User: What surface does this 64-residue minibinder cover on its target, the tRNA threonylcarbamoyladenosine biosynthesis protein TsaE from a marine sediment metagenome?

Target: MDIFKKNFIISTSEQETLNLAEKIAKLIKPGDVISINGELGTGKTCFVKGLAKGMGISQIITSPSFIILKIYHNKIPLYHFDVYRLDKLFQLEDIGFNQFQYGDGVTVIEWGDKIGELLSFDHLQVIFSYYENKKRKIKIVPHGESWVKKIKNIEFNN

Starting binder: LEELYRELAMLEEEARGYDAMILRAKREGASQEYLIALRERRVDVGLSIIFLKKVIKEAERAAQ

Modelled complex:
Amino acid sequence: MDIFKKNFIISTSEQETLNLAEKIAKLIKPGDVISINGELGTGKTCFVKGLAKGMGISQIITSPSFIILKIYHNKIPLYHFDVYRLDKLFQLEDIGFNQFQYGDGVTVIEWGDKIGELLSFDHLQVIFSYYENKKRKIKIVPHGESWVKKIKNIEFNN
Amino acid sequence: LEELYRELAMLEEEARGYDAMILRAKREGASQEYLIALRERRVDVGLSIIFLKKVIKEAERAAQ
Repeated sequence: MDIFKKNFIISTSEQETLNLAEKIAKLIKPGDVISINGELGTGKTCFVKGLAKGMGISQIITSPSFIILKIYHNKIPLYHFDVYRLDKLFQLEDIGFNQFQYGDGVTVIEWGDKIGELLSFDHLQVIFSYYENKKRKIKIVPHGESWVKKIKNIEFNN
Repeated sequence: LEELYRELAMLEEEARGYDAMILRAKREGASQEYLIALRERRVDVGLSIIFLKKVIKEAERAAQ
């Protein structure tokens, strides 16, 4: 399918990453899942900050780190996971992860490639990588018909 | 050691109880505030389970 010929964005600053996330936040509905992949320091938490801002969340966003999950209260609550420090995948079951994916809020998972098969079929995948001259390449991969339609409404030019 | 496993079983039962309460609350159209409160309690129980499993693992290693 050729509808996503250019499915990535080059971000030259934290502000450009924030702006992209704010655009995507306008498309968020309860039950949505966003998986964020990439090496340490590539901008994953910055993207979550932009999502939160676009959702109207005023709380300070920090990576959950050791606690794995932070819940931010909002009209549509934000369930912010960071699975970097997981020893075992079944610890997500102990937290009750599956109930978040089809729930009343938005689930955002940093390091979401670690949980592959536990992700819902219908989710947005955001992949960060380093790019020349301290830039970032941000690849946007919709999964499922709902996200494919949503992403068509986003202009990927900064 | 036996006491730790008993405590774990109680926490796991508590987690299942919150899971059922969340499902019921969603089905009955409960307020978002109530749902979030249940989810926060469920997460707290889950974190306790993770911590206790680590304690049990250490106790088992010490008993070798």

Reply: Its two helices cover a hydrophobic patch around target L69, Y79, I95 and F100, bordered by polar H73, D94, Q99 and D104. All structures and outcomes here are computed, not measured. Each variant alters the best binder so far, the parent.

User: Binder R39 contacts target Y79, Q99, F100 and D104, while E40 grazes target I71. Does R39→E with E40→Q bind more poorly?

Reply: Yes, predicted binding is far poorer, with no reliable pose. Reversing the charge beside target D104 may contribute.

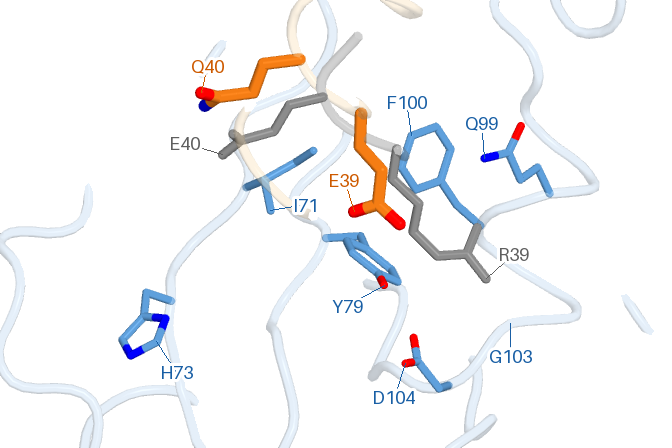
R39→E and E40→Q near target I71, Y79 and D104, with old side chains gray, new ones orange and target residues blue. Dashes in these pictures mark polar contacts in a single prediction; the text follows the consensus of the predictions, so the two can differ.

User: Binder R42 hydrogen-bonds to target D94's backbone, and G46 brushes target D94 and I95. Does R42→K with G46→K bind less or more avidly?

Reply: Far less avidly, by prediction, and placement is uncertain. Lysine may not fit where glycine sits.

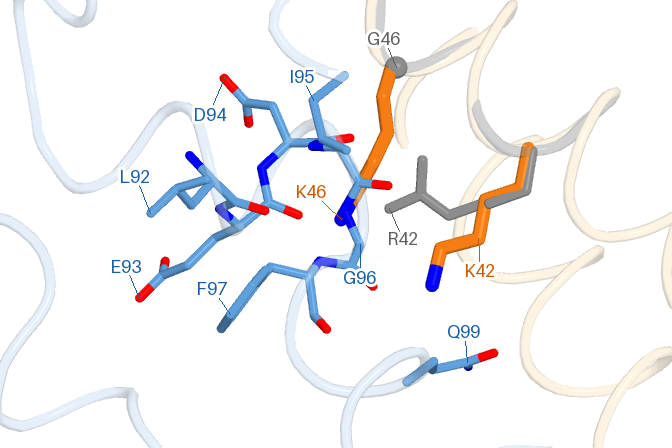
R42→K and G46→K overlaid on the parent's pose, near target D94 and I95.

User: Binder I36 rests on target H73, and I50 on target Q91, D94 and I95. Do I36→Q, R39→S, E40→A and I50→Q improve affinity?

Reply: No, predicted affinity is far poorer, without a dependable pose. Together they probably remove too much nonpolar packing.

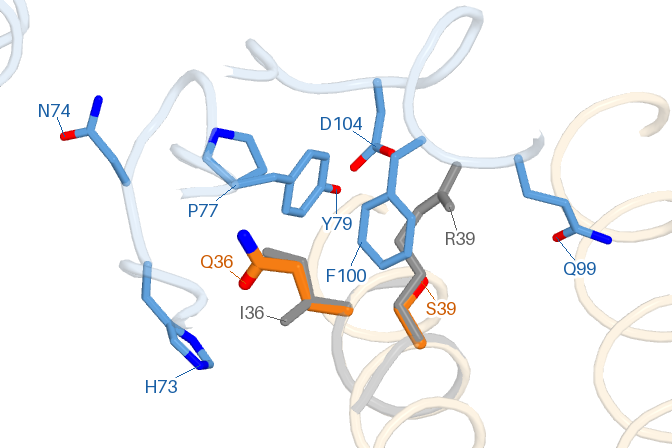
R39→S and I36→Q overlaid on the parent's pose, near target H73 and Y79.

User: Binder K26 and Q32 hydrogen-bond to the target backbone at Y102 and K75 respectively, and Q32 also meets target P77. Is K26→R with Q32→V stickier?

Reply: Yes, it is predicted to be stickier and becomes the parent. Arginine keeps its backbone bond, while valine retains only the packing against target P77. A nonpolar side chain may suit that proline ring, though neither change is isolated.

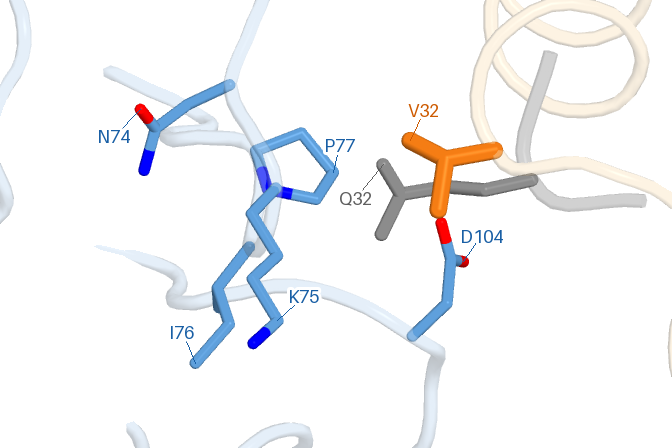
Q32→V beside target K75 and P77.

User: Binder K53 forms a salt bridge with target D94. Do R26→T, V32→A, R39→H and K53→R reduce the hold?

Reply: Yes, the modelled hold is greatly reduced, with no trustworthy pose. The three shortened side chains may no longer reach their partners.

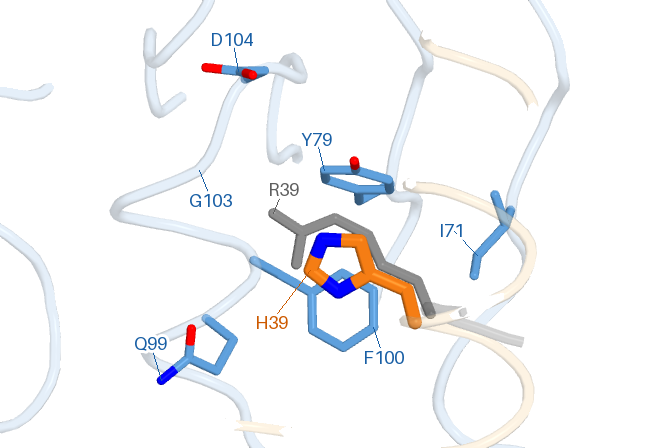
R39→H near target Y79, F100 and D104.

User: Binder V43 nestles against target L69, I95 and F100. Do R26→K, V32→I, R42→Y and V43→I weaken the interaction?

Reply: Yes, the predicted interaction is far weaker and its geometry unresolved. Crowding the patch or losing binder R42's backbone bond could be responsible.

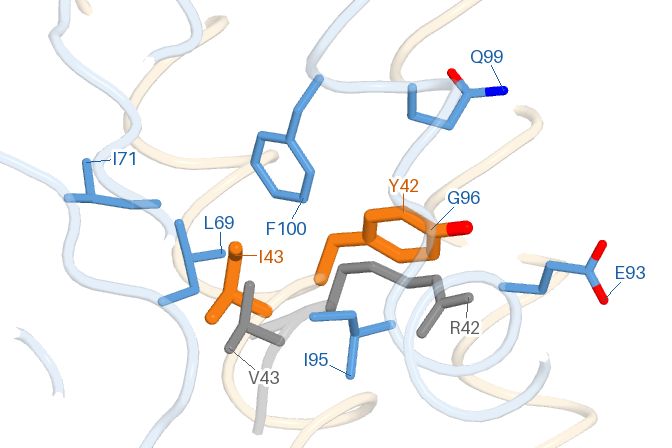
R42→Y and V43→I near target L69, I95 and F100.

User: Binder I36 now touches target H73 and P77, and E40 hydrogen-bonds to that histidine. Does I36→Y with E40→Q bind more poorly?

Reply: Yes, predicted binding is poorer. Tyrosine meets target I71 and H73, but the hydrogen bond disappears, as does packing against target P77 by binder positions 32 and 36. These losses may outweigh the ring's contribution.

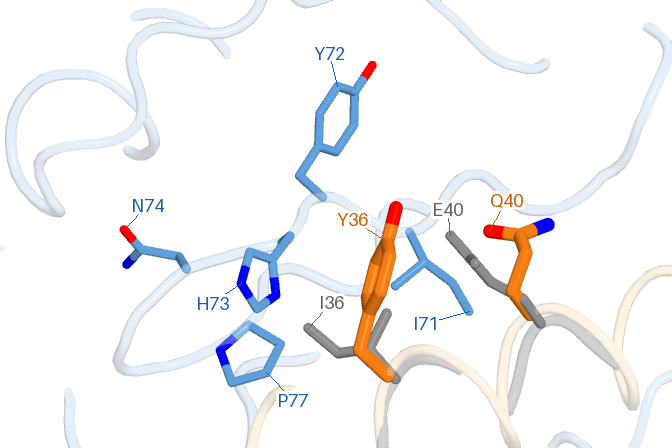
I36→Y and E40→Q near target I71, H73 and P77.

User: Binder R39 pairs with target D104, and I50 touches target Q91 and D94. Does R39→L with I50→V bind less or more avidly?

Reply: About equally avidly in the prediction, so the parent stays. Leucine packs against target Y79 and F100, suggesting that nonpolar contact can replace the salt bridge. Binder I22 and R26 gain contacts with target Q99, while valine loses target D94.

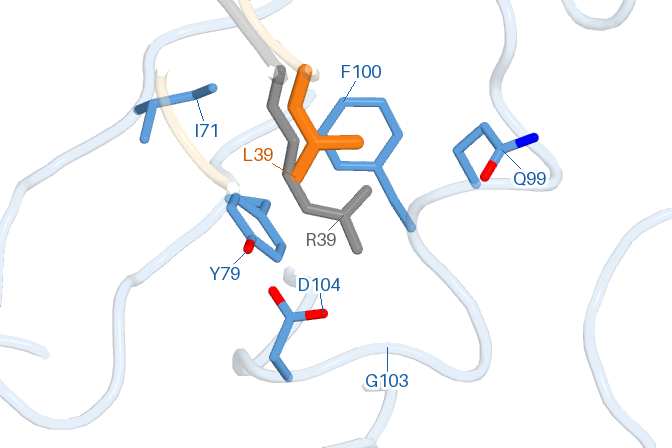
R39→L beside target Y79 and F100.

User: Binder V32 and I36 touch target P77, while R42 and I50 contact target D94. Do V32→W, I36→Y, R42→M and I50→N improve affinity?

Reply: No, computed affinity is far poorer, and no clear pose emerges. Methionine cannot reproduce arginine's hydrogen bonding, and two large rings may crowd the target loop.

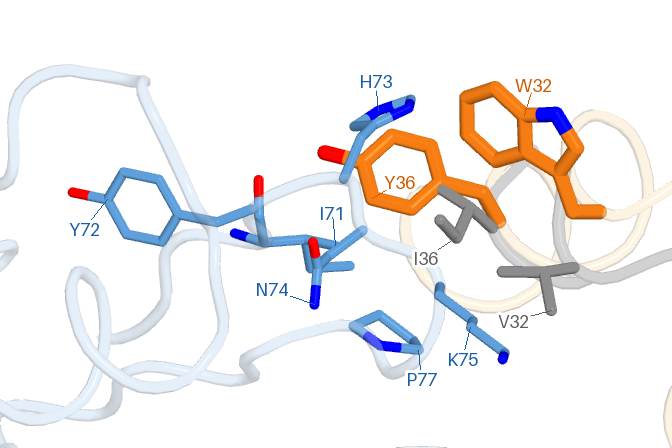
I36→Y and V32→W overlaid on the parent's pose, near target H73 and P77.

User: Binder I22 grazes target Q99, and R39 lies against target Y79 and F100. Is I22→Q with R39→W stickier?

Reply: No, it is predicted to be far less sticky, with uncertain placement. Tryptophan may be too bulky here.

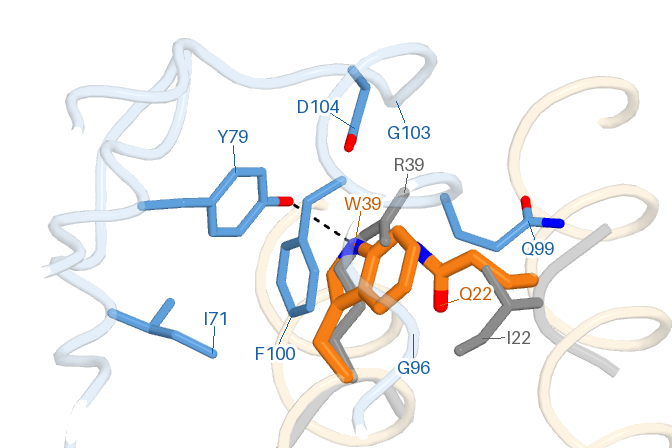
R39→W and I22→Q near target Y79, Q99 and F100.

User: Binder R39 and K53 pair with target D104 and D94 respectively. Does R39→L with K53→R reduce the hold?

Reply: No, the predicted hold becomes firmer, making this the parent. Leucine again covers target Y79 and F100, and binder I22 and R26 engage target Q99. Binder R53 keeps the salt bridge and reaches target F90. Since R39→L with I50→V only ties, the advantage plausibly comes from arginine, from keeping isoleucine, or both.

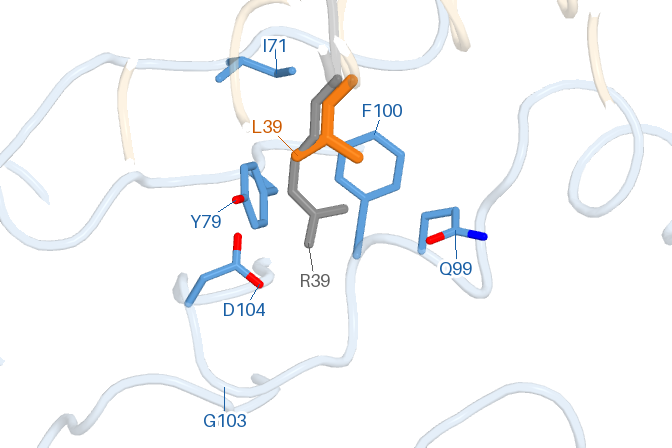
R39→L near target Y79, Q99 and F100.

User: Binder I36 touches target I71, H73 and P77, and I50 touches target Q91 and D94. Binder L38 and F51 lack steady contacts. Do I36→Y, L38→P, I50→V and F51→D weaken the interaction?

Reply: No, the modelled interaction tightens, and all four changes carry forward. Tyrosine keeps the packing and hydrogen-bonds to target N74's backbone. Valine adds target L86, and aspartate forms a salt bridge with target R85. These additions may explain the gain, although binder E40 loses its bond to target H73. Proline makes no steady contact and usually strains helices, so it may simply be tolerated.

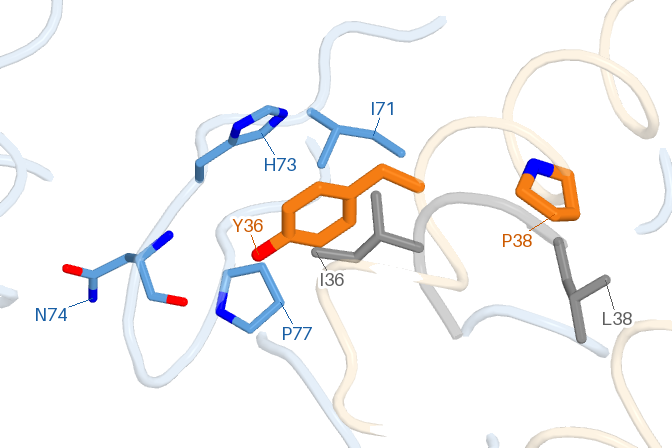
I36→Y and L38→P with target I71, H73, N74 and P77.

User: Binder Y36 lies along that loop, and L39 covers target Y79 and F100. Does Y36→I with L39→G bind more poorly?

Reply: Yes, far more poorly, by prediction. Isoleucine loses target N74 and P77, and glycine scarcely reaches the patch. It probably leaves a gap and may loosen the helix.

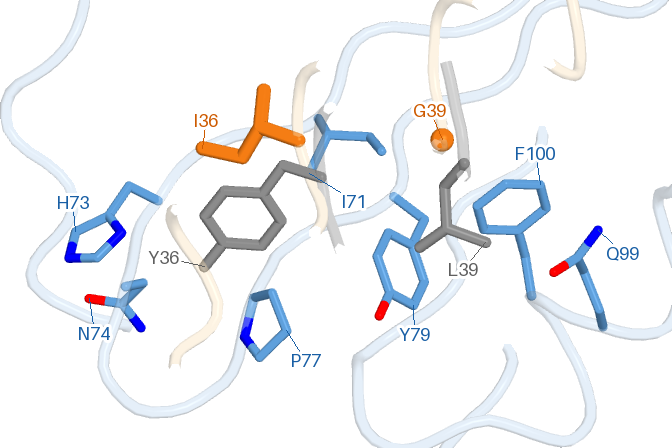
Y36→I and L39→G near target N74, Y79 and F100.

User: Binder E40 rests against target I71, while binder A63 has no steady partner. Does E40→Q with A63→L bind less or more avidly?

Reply: About equally avidly, as modelled, so the parent stays. Glutamine skims target L69 and I71, and leucine makes no lasting contact. The charge at position 40 seems dispensable in this parent.

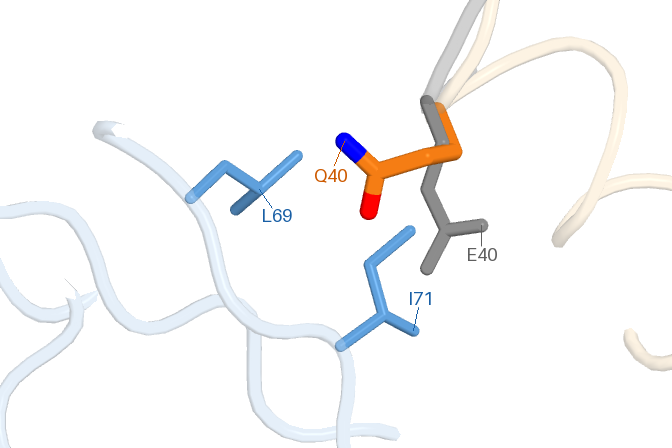
E40→Q beside target L69 and I71.

User: Binder Y34 also lacks a steady partner. Does Y34→R with E40→Q improve affinity?

Reply: No, predicted affinity is about equal, and neither change is kept. Arginine finds no partner, while binder L47 trades target I95 for R85, perhaps an even exchange.

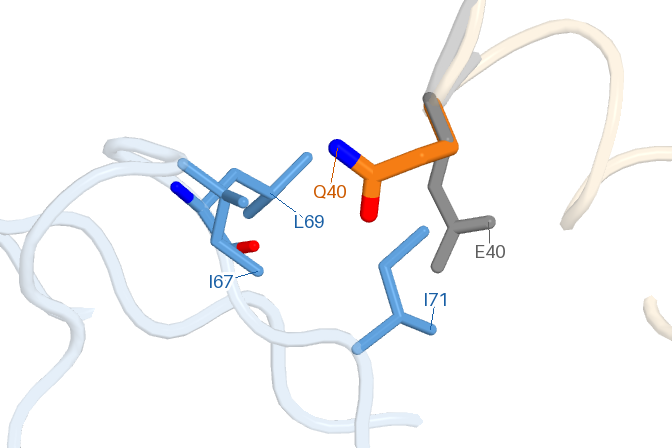
E40→Q near target I67, L69 and I71.

User: Binder L23 makes no consistent target contact. Is L23→F with E40→Q stickier?

Reply: No, expected binding is essentially unchanged, and the parent remains. Phenylalanine stays out of steady contact, so its ring probably adds nothing.

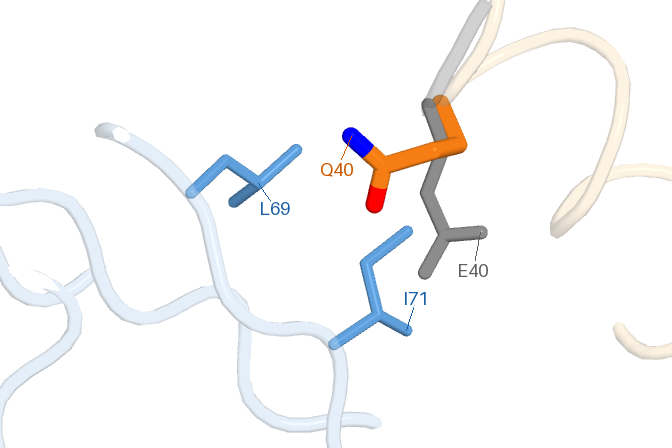
E40→Q with target L69 and I71.

User: Binder L35 grazes target D104, and E40 touches target I71. Does L35→K with E40→R weaken the interaction?

Reply: Yes, the predicted interaction weakens. Lysine pairs with target D104, and arginine hydrogen-bonds to the target backbone at I67 and L69. However, binder R26 loses its bridge to target D104, and binder V50 loses target L86. Lysine may merely displace an existing partner.

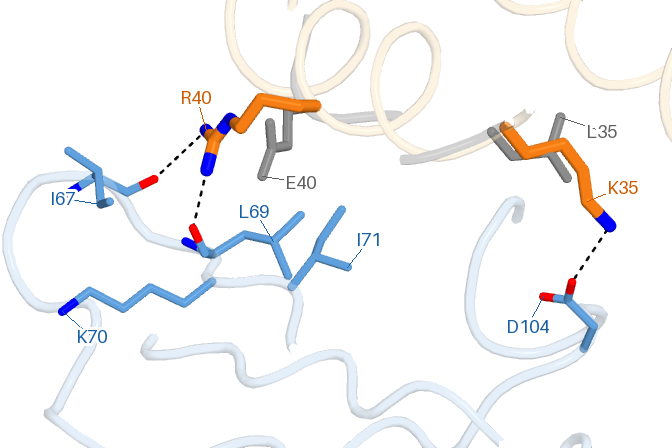
E40→R and L35→K near target I67, L69 and D104.

User: Which design is best overall, and what does this target want?

Reply: The best carries K26→R, Q32→V, I36→Y, L38→P, R39→L, I50→V, F51→D and K53→R, and is predicted to bind far better than the start.

Final binder: LEELYRELAMLEEEARGYDAMILRARREGASVEYLYAPLERRVDVGLSIVDLRKVIKEAERAAQ

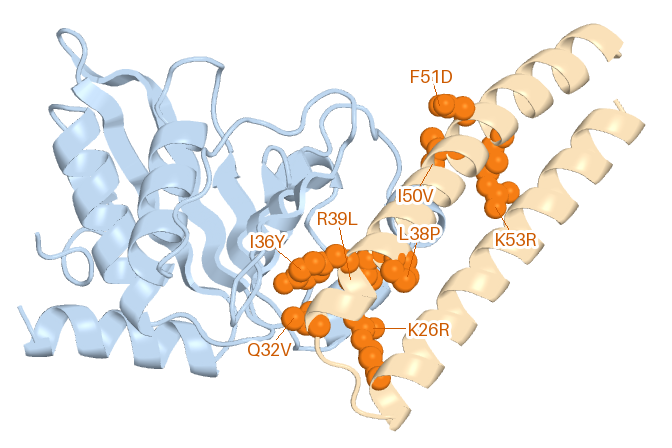
The final complex, with the target pale blue, the binder pale orange and side chains differing from the start as orange spheres.

The predictions favor a core of moderately sized nonpolar side chains: binder L39 against target Y79 and F100, V43 against target L69 and F100, L47 against target I68 and I95, and V50 against target L86. Beside it, binder V32 and Y36 cover target P77, with the tyrosine also bonding to the loop backbone.

Around the rim, they favor complementary polar groups: binder R26 for target Q99 and D104, R42 for the target backbone at E93 and D94, R53 for target D94, and D51 for target R85.

They disfavor variants with glycine, serine, glutamate, histidine or tryptophan at binder position 39, replacements for R42, lysine at 35 or 46, or polar amides at 50. Because every change comes with others, these preferences remain inferences.